# Side-chain changes in a minibinder against a DUF924 protein

The target is a DUF924 domain-containing protein from Gammaproteobacteria, or possibly one domain of it. Its site is largely helical, with aromatic and aliphatic side chains alongside charged ones.

Target sequence: MQYKDVLDFWFNELEVKDWFAKNLDLDEQIRQRFGKLHQSAVQCELYSWREMPEGRLAEIIVLDQFSRNLYRDSAKAFAADALALALAQQAVQLGEDNKLTSEQKSFLYMPICIASPC

Starting 87-residue minibinder: NDDELFLSVEKLKKIVKFFLERDGVKASAKKIDKIVKRLIKFYKKEYKHNSGKEIDDDEDDNKIKIPRADFPLFMKFVDKEAAKLKQ

A model of the two together, with the target as the first chain:
């Protein structure tokens, strides 16, 4: 499983409406395709993805977005939020966000913008 | 956690400011307030369109709670506002 598989799924297979709506069929697709990857992400096993700006983004999407699809209506949906926030803050500090498209940046910044006020 | 991550008006102001600054756009607090008011009106319209229901118009804008799941919709809106300011 490569970080490009996550990005192709999120940005090319899914449509904007899929990001905004609760969809249990989508949740099950994420579980089937990315459930093992999500386990690796929460264990910090995907650190090699951080060599690329898009890899950093993909890791953050897995931790931030897929957690909510996998554990909808559960506190477990938020268990990786601190890790996603730290990775997003590091990417911004390193200027890696500037190498992403505007659409990609929005998902990189989401953990930062949703966290408690700085 | 009884309250999911909700976006208050004060949080929306910080989000708009953050995005504008990352895009290299400086805007006054007055300009940011106007963008946030337009964002709230846009959200109320999209909510009615997608749900068939209206958000209570009698509520103070400062008391509106917007769930985290609607954040990407707002980021797309703010990107358009930032693009207008760069022109």
């Amino acid at each position: 499983m490569q970080y490009k598989d996550v990005l192709d799924f999120w940005f090319n297979e899914l449509e904007v409406k899929d990001w905004f709506a609760k969809n249990l069929d989508l949740d099950e697709q994420i579980r089937q395709r990315f459930g093992k990857l999500h386990q690796s992400a929460v264990q910090c096993e995907l650190y090699s993805w951080r060599e690329m700006p898009e890899g950093r983004l993909a890791e953050i999407i897995v931790l931030d977005q897929f957690s909510r699809n996998l554990y909808r209506d559960s506190a477990k949906a938020f268990a990786a939020d601190a890790l996603a926030l730290a990775l997003a803050q590091q990417a911004v500090q390193l200027g890696e966000d500037n190498k992403l498209t505007s659409e990609q940046k929005s998902f990189l910044y989401m953990p930062i913008c949703i966290a408690s006020p700085c | 956690n009884d309250d999911e991550l909700f976006l208050s008006v004060e949080k929306l102001k910080k989000i708009v400011k953050f995005f504008l600054e990352r895009d290299g756009v400086k805007a006054s607090a007055k300009k940011i307030d106007k963008i946030v008011k337009r964002l709230i009106k846009f959200y109320k319209k999209e909510y009615k369109h997608n749900s068939g229901k209206e958000i209570d118009d009698d509520e103070d804008d400062n008391k509106i709670k917007i769930p985290r799941a609607d954040f990407p919709l707002f980021m797309k809106f703010v990107d358009k506002e930032a693009a207008k300011l760069k022109q």

All structures and binding outcomes here are computed predictions, not measurements. Each step changes the binder and is compared with the reference, the best design so far.

## 1. Phe18Ala

Binder Phe18, in helix 1, rests against target Tyr109, Ile112 and Cys113. In this binder, Phe18Ala is predicted to reduce binding sharply. No reliable pose emerges, probably because a methyl group cannot cover this hydrophobic patch.

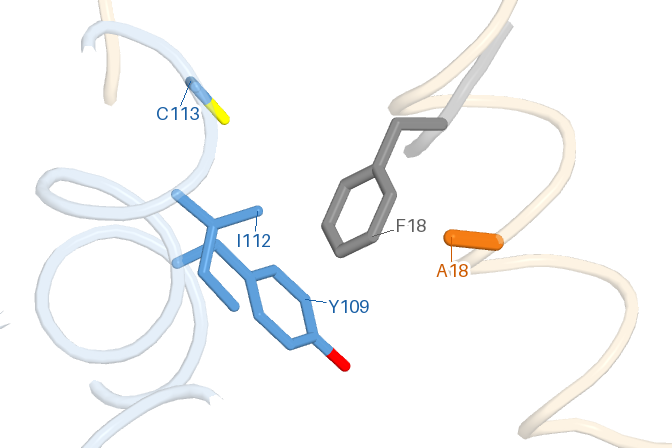
Phe18Ala beside target Tyr109, Ile112 and Cys113, with the old side chain gray, the new one orange and target residues blue. The close-ups each come from a single predicted structure, whose polar contacts are dashed; the description keeps to bonds found in a majority of the models.

## 2. Ile15Leu and Phe18Lys

Binder Ile15 touches target Cys113, sharing it with Phe18. Swapped into the reference, Ile15Leu and Phe18Lys greatly impair predicted binding. The complex cannot be placed confidently. Charge on a nonpolar patch is a plausible cause, although neither change is isolated.

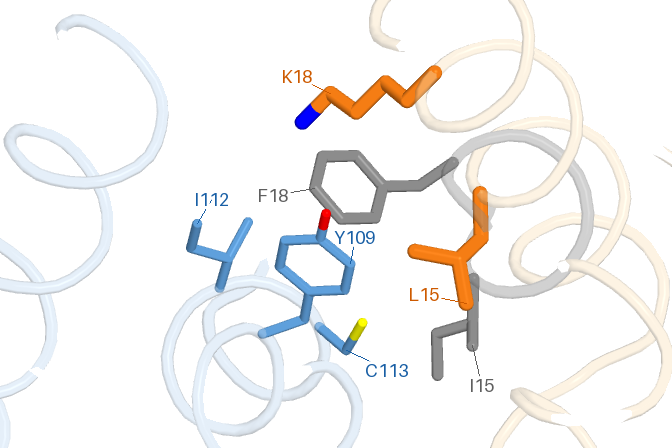
Ile15Leu and Phe18Lys with target Tyr109, Ile112 and Cys113.

## 3. Arg22His and Phe71Tyr

Binder Arg22, in helix 1, forms a salt bridge with target Asp97 and lies against Val92 and Tyr109. Binder Phe71, in helix 3, meets target Met110, Cys113 and Ile114. Arg22His with Phe71Tyr yields a binder expected to grip less firmly, and its pose is uncertain. Histidine's shorter reach or a buried tyrosine hydroxyl could be responsible.

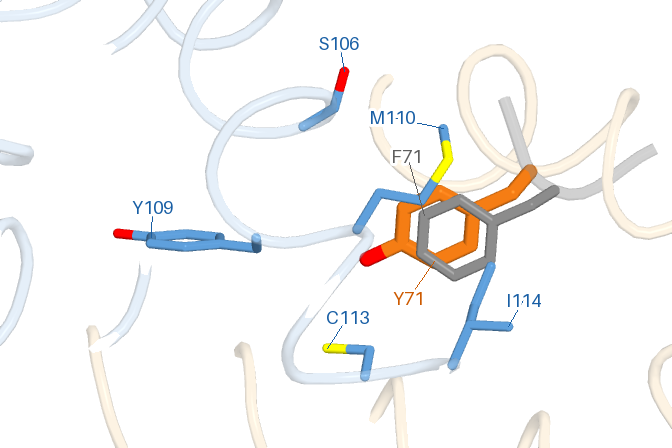
Phe71Tyr with target Ser106, Tyr109, Met110, Cys113 and Ile114.

## 4. Arg68Lys

Binder Arg68, in helix 3, pairs with target Asp64 and contacts Met110, Ile114 and the target's own like-charged Arg68. Should Arg68Lys be made, recognition is predicted to deteriorate. No dependable pose results. Lysine keeps the charge, so arginine's flat, hydrogen-bonding guanidinium group probably matters.

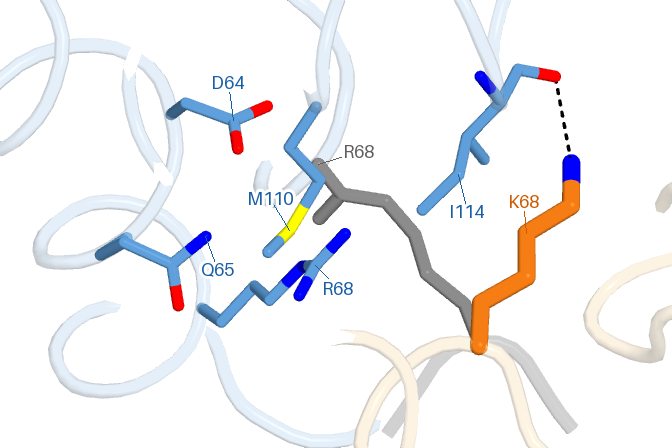
Arg68Lys with target Asp64, Gln65, Arg68, Met110 and Ile114.

## 5. Arg22Ser

Arg22Ser alters the binder residue spanning target Val92, Asp97 and Tyr109. The change pushes predicted binding downward and leaves the pose unresolved. Serine is presumably too short, and lacks the charge, to engage target Asp97.

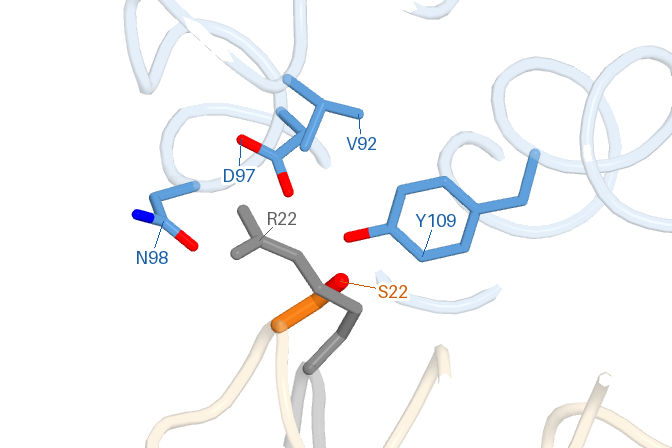
Arg22Ser with target Val92, Asp97, Asn98 and Tyr109.

## 6. Asp2Pro

Binder Asp2, in the N-terminal loop, has no lasting target contact. Asp2Pro boosts predicted binding and becomes the reference. The proline ring meets target Phe78, a nonpolar pairing that may explain the gain. Elsewhere, binder Lys11 gains target Ser116 but loses a hydrogen bond to the Ala115 backbone.

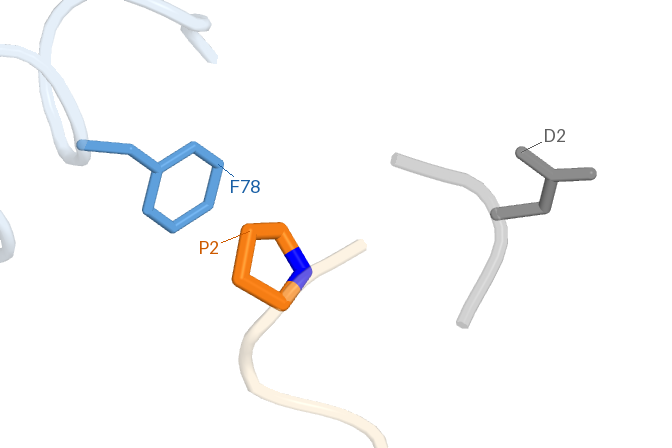
Asp2Pro near target Phe78, with the old binder laid onto the new pose.

## 7. Arg22Lys

Binder Arg22 now also hydrogen-bonds to the backbone of target Val92. Introduced into the reference, Arg22Lys severely impairs modelled binding. Lysine retains target Asp97 and Tyr109 but loses Val92, while binder Asp3 loses its salt bridge to target Arg68. The cost may therefore extend beyond the changed position.

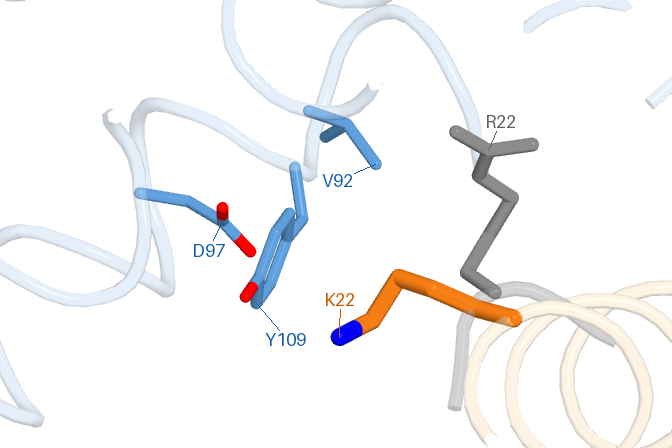
Arg22Lys with target Val92, Asp97 and Tyr109, the old binder superposed on the new pose.

## 8. Asp3Asn and Lys11His

Binder Asp3 pairs with target Arg68, while binder Lys11, in helix 1, hydrogen-bonds to the backbone at target Cys113 and Ser116. Asp3Asn with Lys11His gives a far weaker predicted grip. Neither new residue holds a steady contact, and binder Pro2 leaves target Phe78, suggesting a loosened N-terminal region.

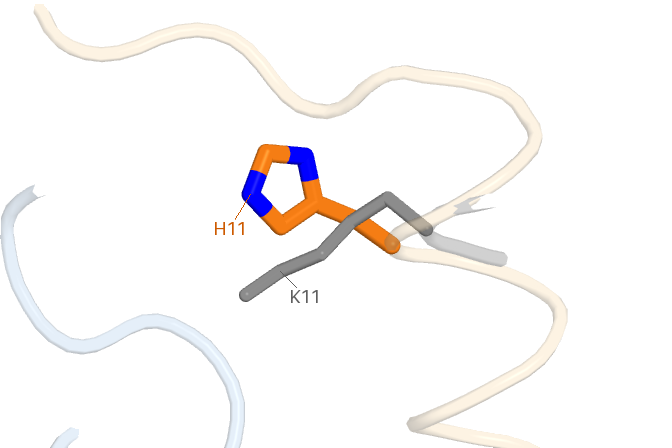
Lys11His, with the old binder laid onto the new pose and no target residue close enough to draw.

## 9. Asp3Glu and Ile15Leu

Binder Asp3 and Ile15 contact target Arg68 and Cys113, respectively. Should Asp3Glu and Ile15Leu be made, recognition is expected to worsen. Both contacts survive and Glu3 reaches target Phe78, although binder Pro72 loses target Met110. The contacts do not clearly explain the decline.

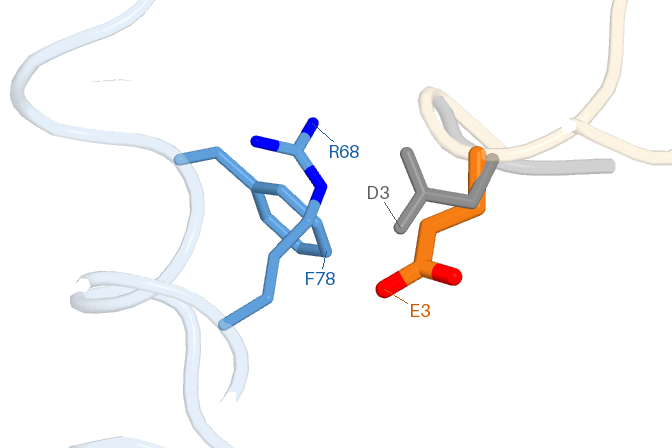
Asp3Glu with target Arg68 and Phe78.

## 10. Pro67Asn and Asp70Phe

Neither binder Pro67, in strand 2, nor Asp70, in helix 3, steadily touches the target. Pro67Asn with Asp70Phe moves predicted binding upward, and both are carried forward. Phe70 settles against target Phe20, which Asn67 grazes. Binder Pro2 gains target Arg68 and Arg72 as binder Asp3 releases that arginine at 68. Aromatic packing plausibly helps, but is not tested alone.

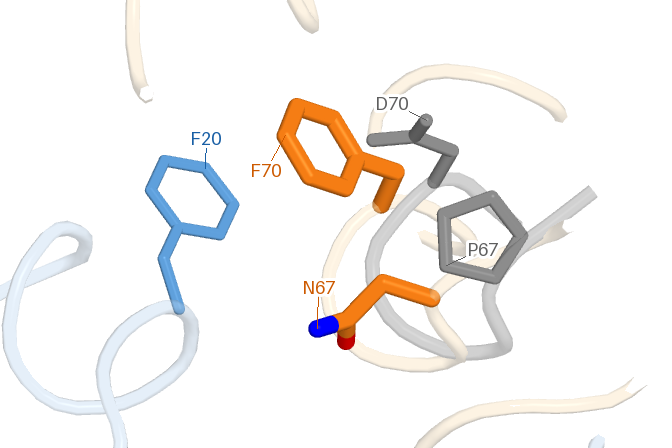
Pro67Asn and Asp70Phe with target Phe20.

## 11. Asp3Asn and Leu5Val

Binder Asp3 now pairs with target Arg72, and binder Leu5, in strand 1, touches target Ile114. In this binder, Asp3Asn with Leu5Val improves predicted binding, giving a new reference. Asn3 hydrogen-bonds to target Gln65, and Val5 keeps Ile114. Binder Tyr47, Ser51 and Asn67 close on target Phe20 as binder Asn50 recedes. Given step 8, the value of Asn3 seems to depend on its surroundings.

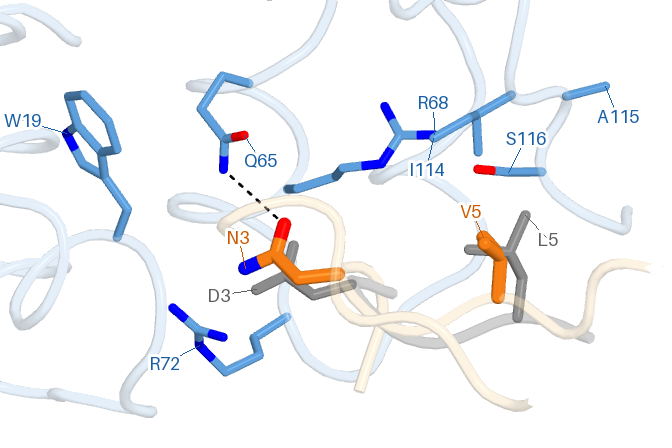
Asp3Asn and Leu5Val with target residues including Gln65, Arg68, Arg72 and Ile114.

## 12. Arg22Lys and Met75Val

Binder Arg22 still contacts target Val92, Asp97 and Tyr109, while binder Met75, in helix 3, lies along target Lys105, Ser106 and Tyr109. Swapped into the reference, Arg22Lys and Met75Val impair predicted binding. Lys22 keeps only the salt bridge and Val75 just brushes target Ser106. Reduced packing around target Tyr109 is a likely cause.

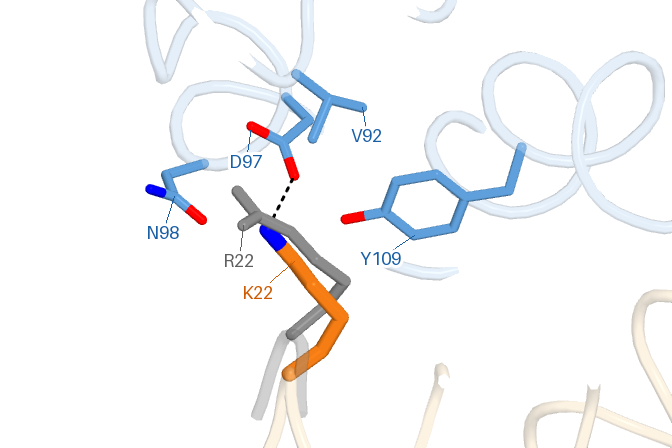
Arg22Lys with target Val92, Asp97, Asn98 and Tyr109.

## 13. Arg22Lys and Ala69Gly

Here the change at binder Arg22, the partner of target Asp97, accompanies one at binder Ala69, which touches target Trp19 and Phe20. Arg22Lys with Ala69Gly yields a binder expected to grip about as firmly. Lys22 holds target Asp97 and Tyr109, while Gly69 makes only faint contact. Lysine is apparently tolerated here, unlike in step 7, which implicates Met75Val in step 12.

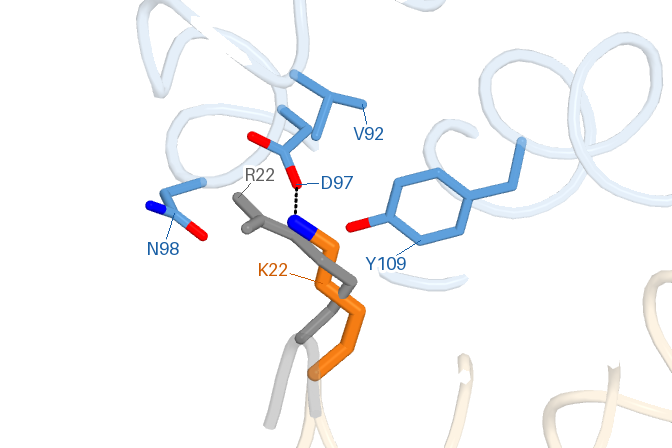
Arg22Lys near target Val92, Asp97, Asn98 and Tyr109.

## 14. Lys11His and Arg22Lys

Binder Lys11 hydrogen-bonds to the target Cys113 backbone, and binder Arg22 pairs with target Asp97. Should Lys11His and Arg22Lys be made, predicted recognition stays essentially unaltered. His11 preserves the hydrogen bond and touches target Pro117, while Lys22 keeps Asp97 and Tyr109. Retaining the backbone bond may distinguish this result from step 8.

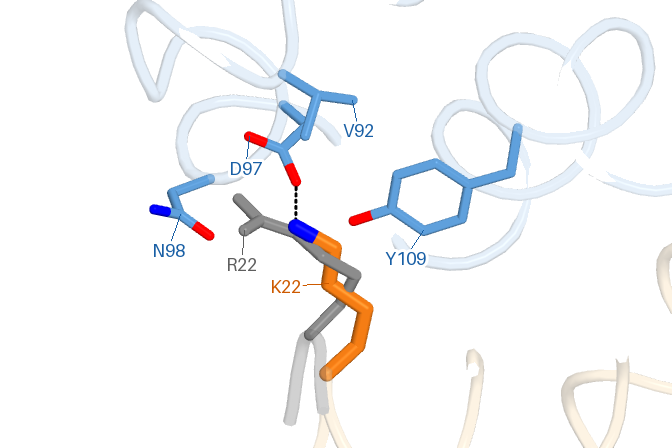
Arg22Lys beside target Val92, Asp97, Asn98 and Tyr109.

## 15. Phe18Ile and Asn50Tyr

Binder Phe18 covers target Tyr109, Ile112 and Cys113, whereas binder Asn50, in helix 2, skims target Val16 and Phe20. Phe18Ile with Asn50Tyr leaves computed binding roughly level. Ile18 only grazes target Cys113, but Tyr50 lies against target Val16, Lys17 and Phe20. A gain at one patch may offset a loss at the other.

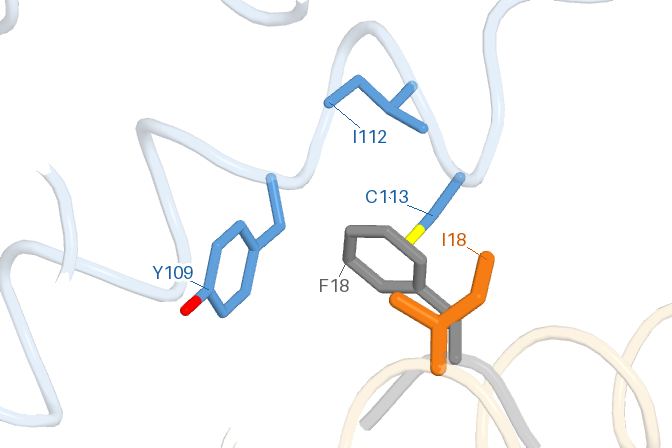
Phe18Ile with target Tyr109, Ile112 and Cys113.

## 16. Phe18Asn and Arg68Val

Binder Phe18 occupies the target's Tyr109 patch, and binder Arg68 now bonds to target Gln65 as well as Asp64. In this binder, Phe18Asn with Arg68Val is predicted to reduce binding greatly. No credible pose is found, probably because hydrophobic cover and a salt bridge are removed together.

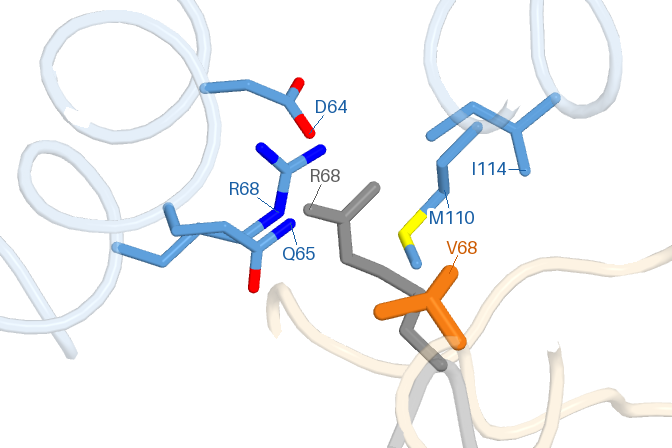
Arg68Val with target Asp64, Gln65, Arg68, Met110 and Ile114.

## 17. Phe18Tyr and Arg68Ser

The same binder residues, facing target Tyr109 and Asp64 respectively, change again. Placed in the reference, Phe18Tyr and Arg68Ser strongly impair predicted binding. The pose shifts and Tyr18 has no stable contact. Ser68 reaches target Trp19 and Gln65 but not Asp64. Either the added hydroxyl at 18 or the lost arginine could drive the decline.

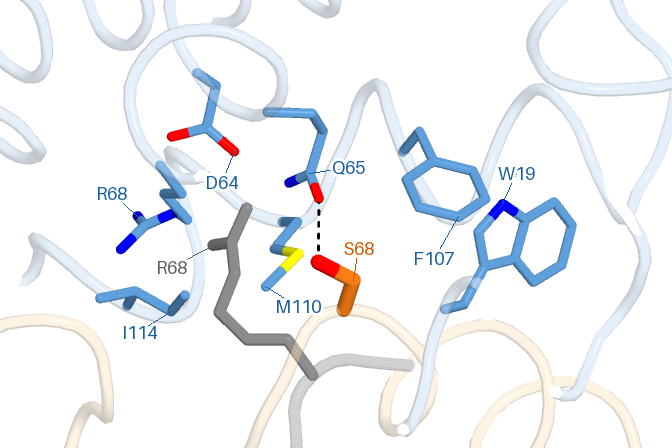
Arg68Ser with target residues including Trp19, Asp64 and Gln65.

## 18. Glu10Pro and Ala69Gly

Binder Glu10, in helix 1, has no persistent target contact, while binder Ala69 meets target Trp19 and Phe20. Glu10Pro with Ala69Gly gives about the same predicted grip. Pro10 also stays clear of the target, and Gly69 scarcely reaches either ring. As in step 13, the alanine methyl appears dispensable.

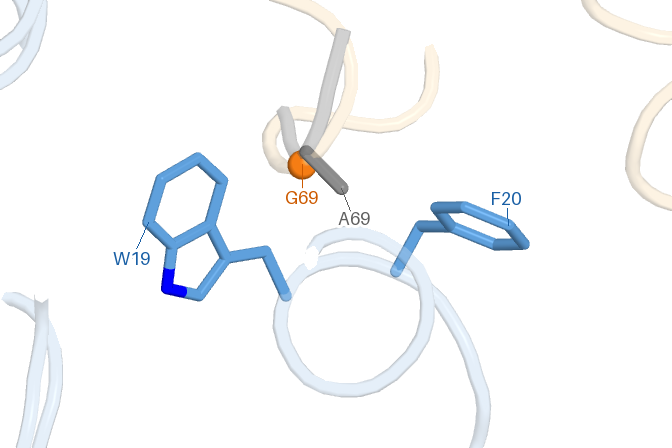
Ala69Gly with target Trp19 and Phe20.

## 19. Arg68Tyr and Pro72Gln

Binder Arg68 bonds to target Asp64 and Gln65, and binder Pro72 sits against target Trp19, Ser106 and Phe107. Should Arg68Tyr and Pro72Gln be made, recognition is expected to deteriorate markedly. Tyr68 contacts target Phe20 and Met110, and Gln72 hydrogen-bonds to target Ser106. These contacts seemingly cannot replace the salt bridge and proline packing.

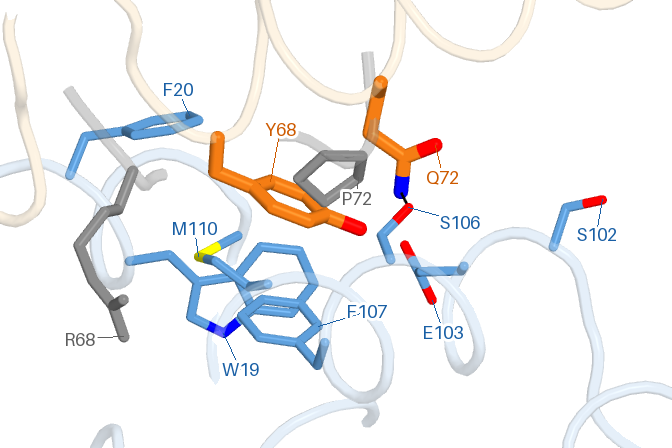
Arg68Tyr and Pro72Gln with target residues including Trp19, Phe20, Ser106, Phe107 and Met110.

## What the target favors

The best design is the reference from step 11, carrying Asp2Pro, Asp3Asn, Leu5Val, Pro67Asn and Asp70Phe. Its interface is modelled with confidence, and its predicted binding far exceeds that of the start.

Final sequence: NPNEVFLSVEKLKKIVKFFLERDGVKASAKKIDKIVKRLIKFYKKEYKHNSGKEIDDDEDDNKIKINRAFFPLFMKFVDKEAAKLKQ

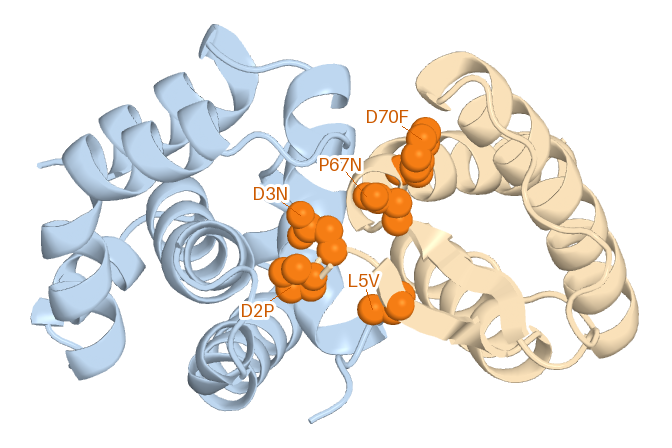
The final complex, with the target pale blue, the binder pale orange and side chains differing from the start as orange spheres.

The predictions favor hydrophobic cover over target Tyr109, Ile112 and Cys113, supplied by binder Phe18. Isoleucine is tolerated there in combination with Tyr50. Binder Phe71, Pro72 and Met75 extend the packing, though none is tested alone. Arginine is favored at binder position 68, facing target Asp64 and Gln65, where even lysine falls short. Position 22 calls for a long cationic side chain reaching target Asp97, with arginine more dependable than lysine.

The predicted gains accompany nonpolar contacts with exposed target rings: binder Pro2 on Phe78 and, within a paired change, binder Phe70 on Phe20. The predictions argue against small or polar residues at binder position 18, short ones at 22, replacing binder Arg68 and, less certainly, shortening binder Met75.